The starting design was a 67-residue minibinder that laid two helices across the strands and loops of its target, a bacterial protein containing a large polyvalent protein associated domain.

Starting design: SRERRTQLIIDFIAIIGRFIENGNIDPEYGFEYVRGAKKQLLELAPDTDPEIVKSIDEILAQEPLYN

Target sequence: MEKKTYITEAERKKCRRVADAFAELEDADVVVVDVGRYGFVKLQYYTPPIGFENDFTFTDSRELFEDLWQEWLNMQLYWIAEGTPLLEDGYDEVFKSLPEEKQNELMGRKKHFAKTAGIEIM

On helix 1, binder L8 and F12 covered a nonpolar patch formed by target V31, L43, Y45 and F52, while binder R4 paired with target D29. On helix 2, binder Y33 rested against target V35, Y38 and V41, and binder E28 paired with target K4 and R37. All structures and binding effects described here came from computation, not experiment. Below, residues belong to the binder unless marked as the target's.

The first step combined D11E, F12R and Y33L, and predicted binding deteriorated. The variant could not be placed reliably on the target. F12 had lain against target L43 and F52, where a charged arginine would plausibly fit poorly, and leucine could not keep the hydrogen bond from Y33 to target T57.

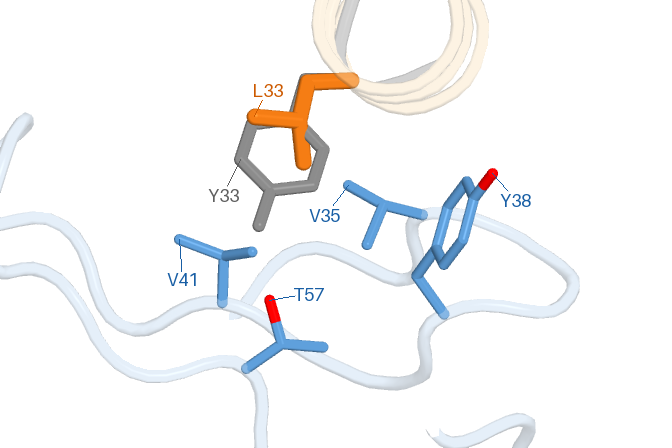
Y33L laid onto the earlier pose, with the old side chain gray, the new one orange, and target V35, Y38, V41 and T57 blue. These views use one predicted model apiece and draw its polar contacts as dashes; the discussion ignores those that don't recur across predictions.

With R4K, D11P and F19Y swapped in, the starting design ended up a weaker binder in the prediction. No dependable pose emerged. Lysine kept the charge that had paired with target D29, but proline removed the side chain that hydrogen-bonded to target Y45 and may have distorted helix 1.

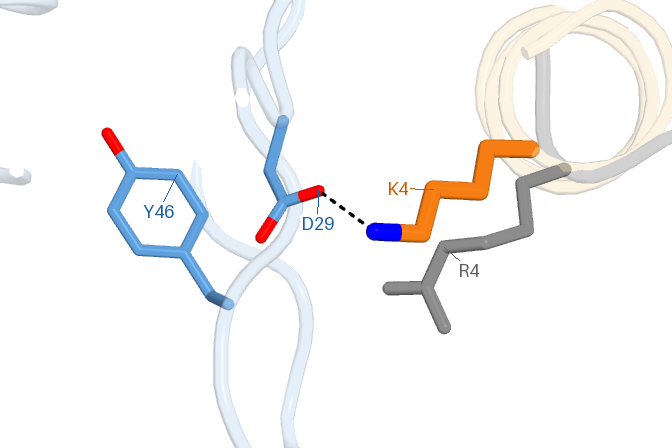
R4K beside target D29 and Y46.

The replacements L8I, I15Y and L44K seemed to help predicted binding. I8 stayed on target V31, L43 and Y45, though without the backbone hydrogen bond to the last of these. Y15 reached target P49 and F52, where isoleucine had made no lasting contact, and K44 only grazed target D20. The added aromatic packing may have contributed, and all three were carried forward in the current lead.

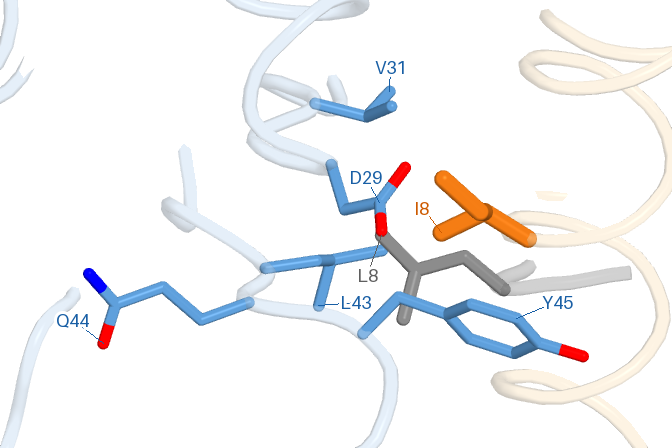
L8I among target D29, V31, L43, Q44 and Y45.

Swapping in I8L and Y33I left an about equally good predicted binder, and the current lead stayed. L8 occupied much the same patch as I8. I33 kept only target V35 and lost the hydrogen bond to target T57, while E32 gained a salt bridge to target R37, so losses and gains may have balanced.

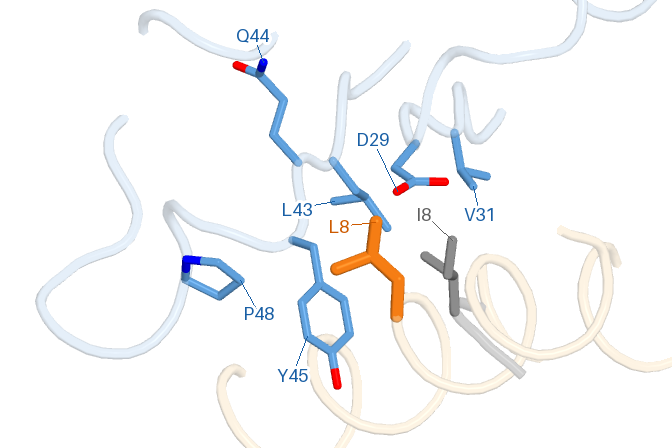
I8L among target D29, V31, L43, Q44 and Y45.

R5K, Y33I and Q40L rendered the binder neither more nor less potent in the model and were not kept. K5 lost the salt bridge to target E26, and L40 still touched target V33 but gave up hydrogen bonds to the backbone of target V32 and D34. The binder shifted, and Y29 took over the bond from Y33 to target T57, perhaps compensating.

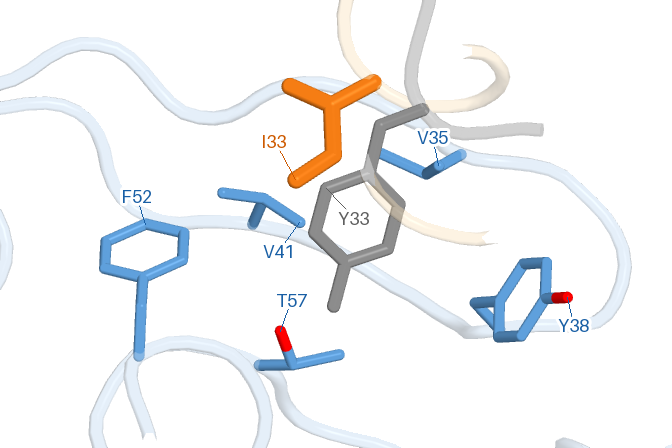
Y33I near target V35, Y38, V41, F52 and T57.

For the Q7M and Y29L variant, predicted binding persisted essentially unchanged, so neither was adopted. M7 found new contact with target Y45, whereas L29 held target Y38 but let go of target K4. Tyrosine at position 29 thus appeared dispensable in this combination.

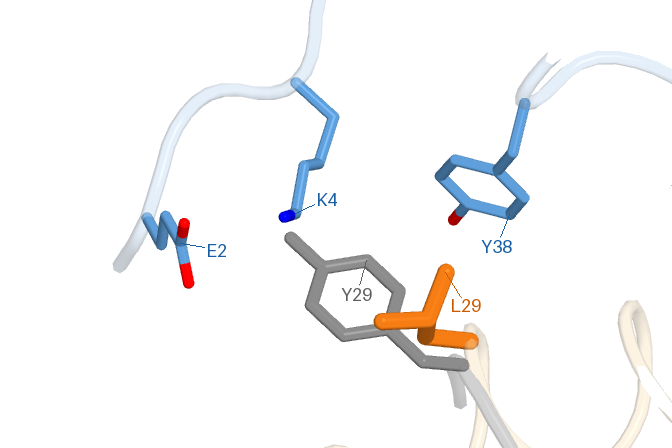
Y29L near target E2, K4 and Y38.

With F12L and Y29L, the design ended up a far weaker predicted binder. Its placement was uncertain. Because Y29L had been tolerated in the previous step, suspicion fell on the loss of the F12 ring, which had rested on target L43, although F12L was not tested alone.

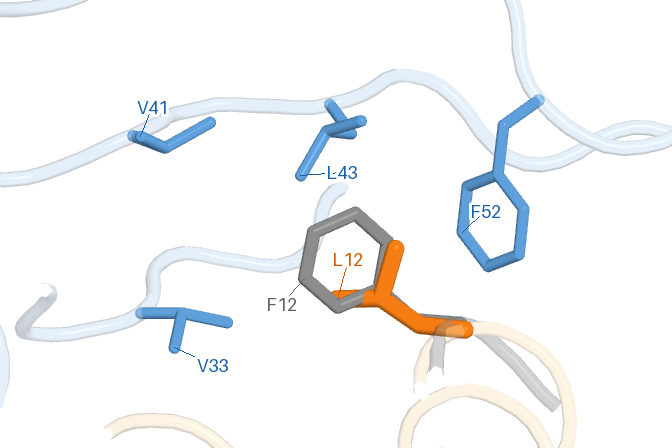
F12L facing target V33, V41, L43 and F52.

Together, Y15Q, G36S and Q40L seemed to hurt computed binding. The model settled on no clear arrangement. The replacements removed the ring lying on target P49 and F52 and the amide bonded to the target backbone, and added a side chain close to target D34 and V35. Any of these could have mattered.

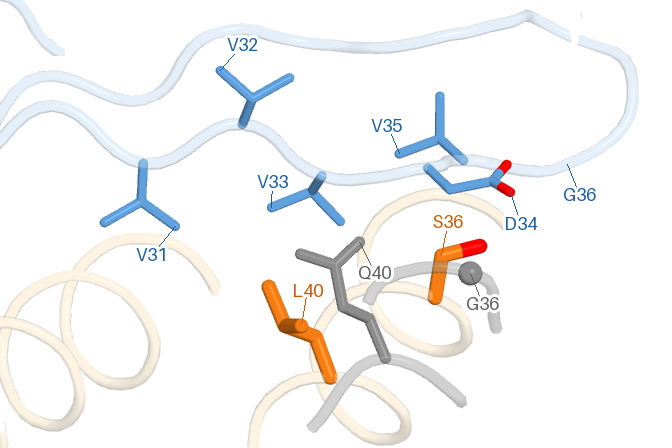
Q40L and G36S along target V31 through G36.

Swapping in I8E, E32D and G36L left a much weaker binder by prediction. Without a trustworthy pose, only the old contacts offered clues. Glutamate put a charge beside nonpolar target V31 and L43 and acidic target D29, while leucine may have crowded the place where glycine had skimmed target D34 and V35.

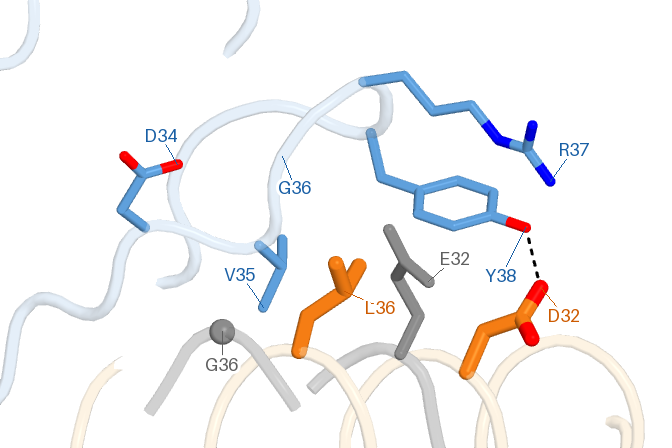
E32D and G36L along target D34 through Y38.

F12M and E28H rendered the binder less potent in the calculation. The new contacts could not be assigned. Flexible methionine may have been a poor substitute for a flat ring on target L43, and histidine lacked the negative charge with which E28 had paired with target R37.

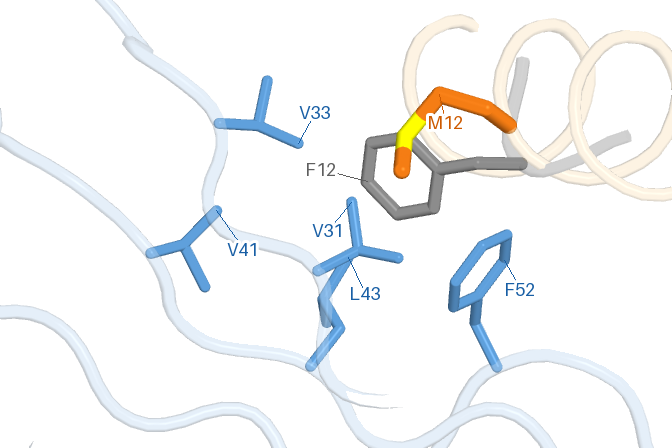
F12M facing target V31, V33, V41, L43 and F52.

For the I8V and E32D variant, modelled binding deteriorated. The smaller V8 retained target L43 and Y45 but no longer reached target D29 and V31, suggesting an underfilled patch. D32 formed a salt bridge with target R37 but lost the hydrogen bond to that residue's backbone.

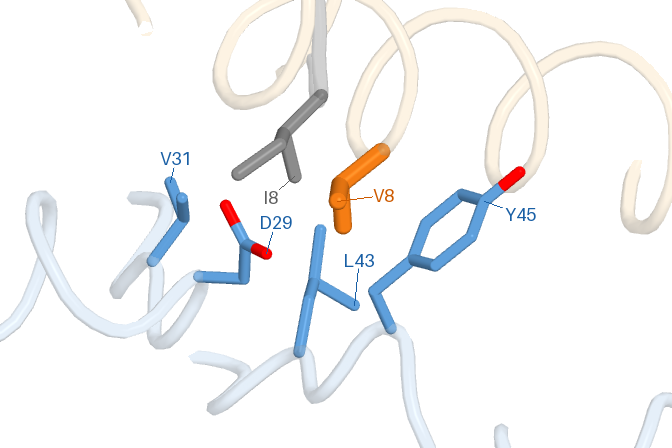
I8V among target D29, V31, L43 and Y45.

Given I8K, Y15F and Q40L, the binder ended up weaker in the prediction. It had no well-defined position on the target. Lysine brought a charge to the nonpolar patch around target V31 and L43, a plausible cost, but positions 15 and 40 lost their polar groups at the same time.

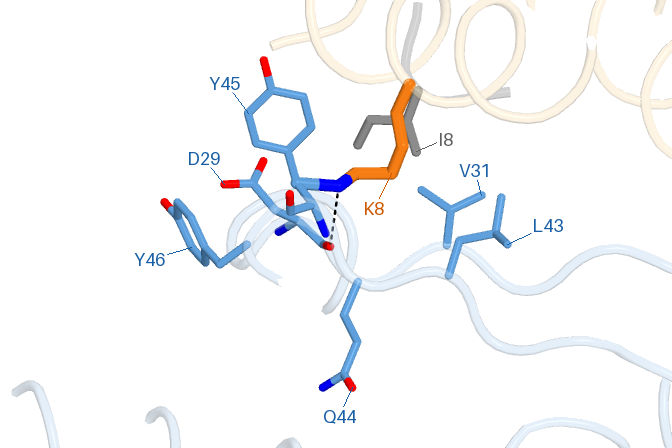
I8K among target D29, V31, L43 and Y45.

The R5I, F19R and E28D step seemed to help computed binding. I5 kept contact with target E26 and V31 without the former salt bridge, and R19 gave up contact with target F52. D28 left target R37 and Y38 to pair with target K4. That pairing may have been favorable, but the contacts did not fully explain the gain. This variant became the current lead.

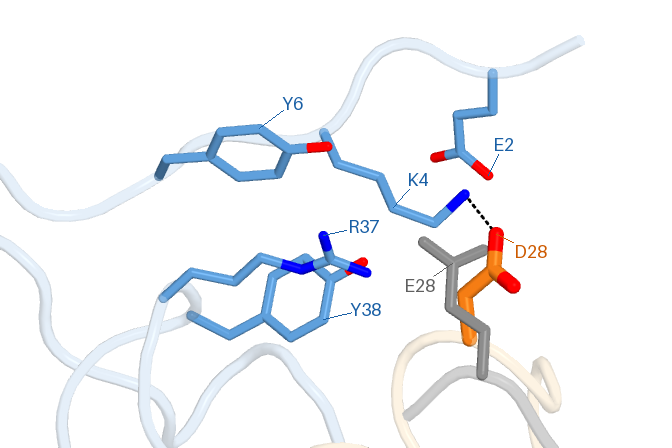
E28D near target K4, R37 and Y38.

Swapping in I8R and Y29L left a far weaker predicted binder. R8 lay against target Y45 and abandoned target D29, V31 and L43, consistent with that patch disfavoring charge. On helix 2, neither L29 nor D28 nestled against target K4 any longer.

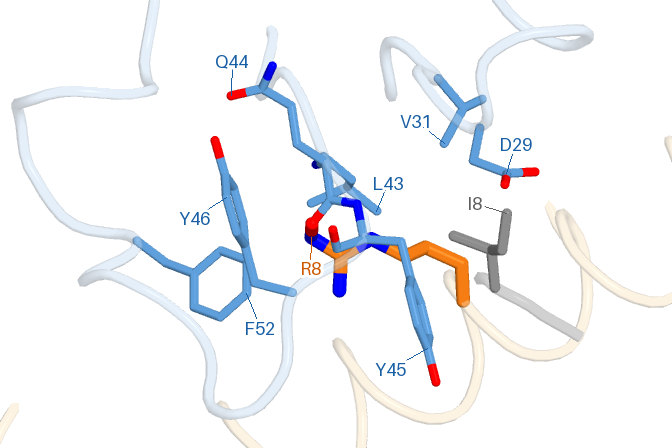
I8R near target D29, V31, L43 and Y45.

I8L, R19P and Q40D rendered the binder much less potent in the model. L8 fitted broadly into its patch, but the binder shifted, and D26 and D28 lost their salt bridges to target K4. Proline may have disturbed helix 1, while D40 lost the bonds to the target backbone and set a charge against target V33.

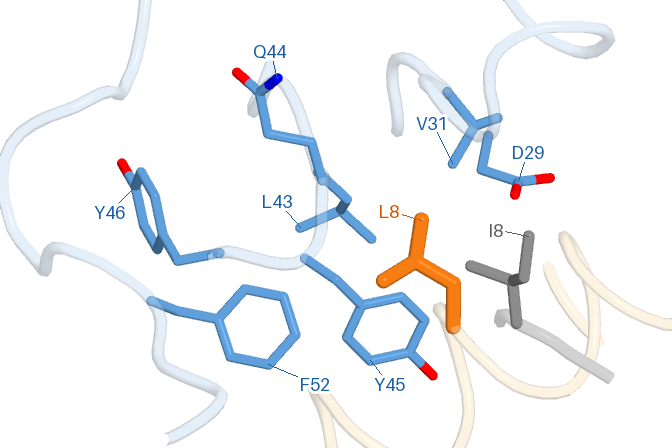
I8L among target V31, L43, Q44, Y45 and F52.

For the R4W, F12I and D28P variant, predicted binding deteriorated sharply. W4 exchanged the salt bridge to target D29 for a hydrogen bond, and P28 merely brushed target R37 and Y38. In the altered pose I12 touched target V31, L43 and F52, but positions 26, 28 and 29 all lost their hold on target K4, which may have outweighed the added packing.

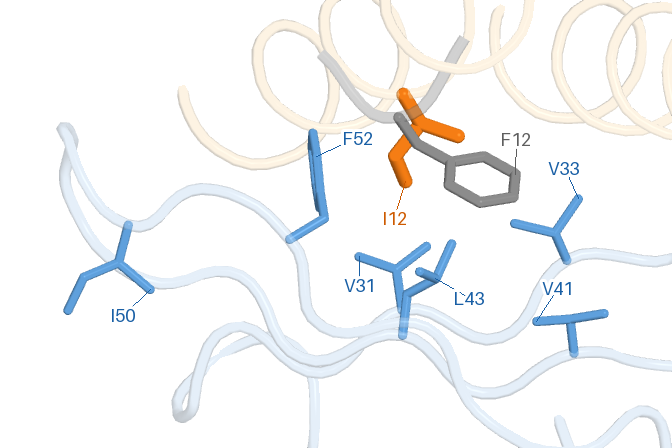
F12I facing target V31, L43 and F52.

With R4L, D11P and D28M, the design ended up far weaker in computed binding. No reliable complex was obtained. The charges that had paired with target D29 and K4 were both gone, and proline, unable to donate a backbone hydrogen bond, again sat within helix 1.

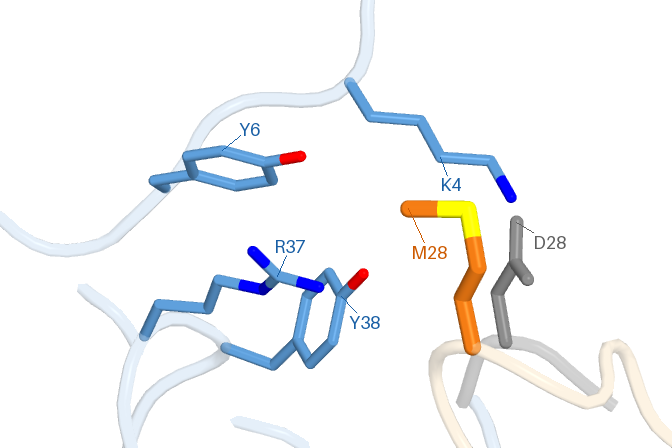
D28M near target K4, Y6, R37 and Y38.

The replacements Y15T, D26W and E32Y seemed to hurt modelled binding. Y15 had rested on target I50, whereas the short T15 scarcely reached target F52. In the binder's loop, W26 forfeited the salt bridge to target K4. Y32 still engaged target R37 and Y38, so the other two losses offered the likelier explanation.

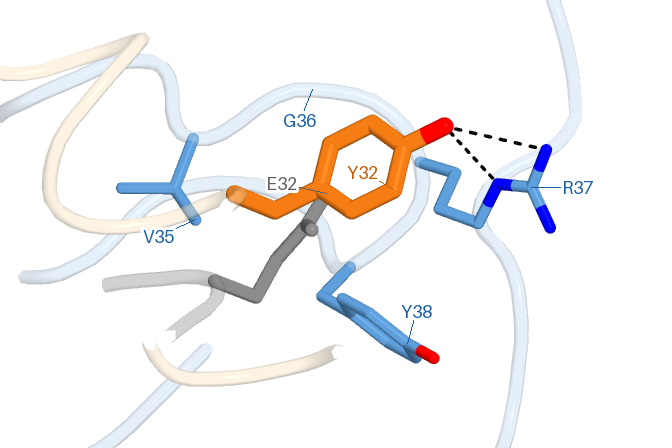
E32Y beside target V35, G36, R37 and Y38.

Swapping in I8L and Q40L left a stronger predicted binder. L8 kept target L43 and traded target D29 and V31 for target Q44, Y45 and F52, while I5 picked up target D29. L40 lay on target V33 without the former hydrogen bonds. Better nonpolar packing was a plausible cause, but each replacement had also appeared in neutral and losing steps, so context apparently mattered. Both were kept.

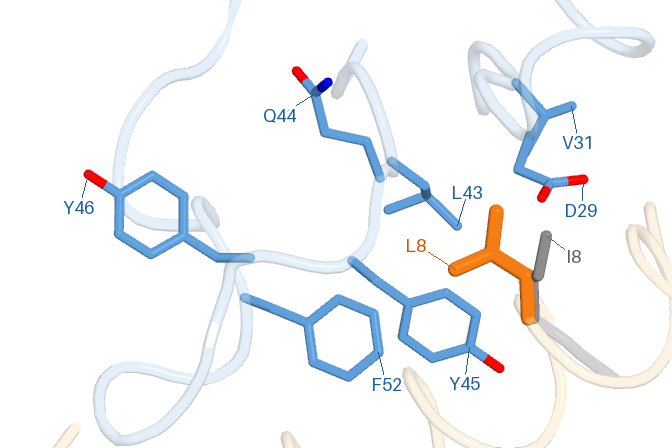
I8L among target D29, V31, L43, Q44, Y45 and F52.

This variant was the best overall, with a confidently modelled interface and far better predicted binding than the start. It carried R5I, I15Y, F19R, E28D, Q40L and L44K, position 8 having returned to leucine.

Final design: SRERITQLIIDFIAYIGRRIENGNIDPDYGFEYVRGAKKLLLEKAPDTDPEIVKSIDEILAQEPLYN

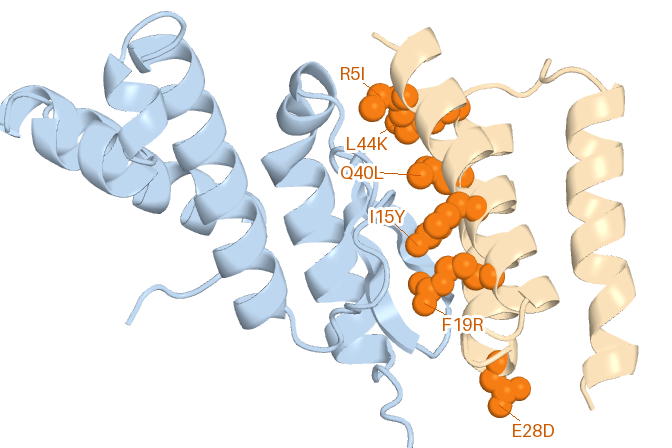
The final complex, with the target pale blue, the binder pale orange and side chains that differ from the start as orange spheres.

The predictions favored a nonpolar center on helix 1: leucine or isoleucine at position 8 and phenylalanine at 12 over target L43 and its neighbors, flanked by I5 on target V31 and Y15 on target F52. On helix 2, Y33 and L40 covered target V35, V41 and V33, although isoleucine at 33 was tolerated in some combinations.

Around this center they favored complementary charges, notably D26 and D28 beside target K4. In the final model, R4, R19, E32 and K44 also paired with target D29, D55, R37 and E26, respectively. Since replacements always came in groups, each preference remained an inference. The predictions consistently went against variants with a charge at position 8, a substitute for F12 or Y15, no acidic side chain at 28, or proline in either contacting helix.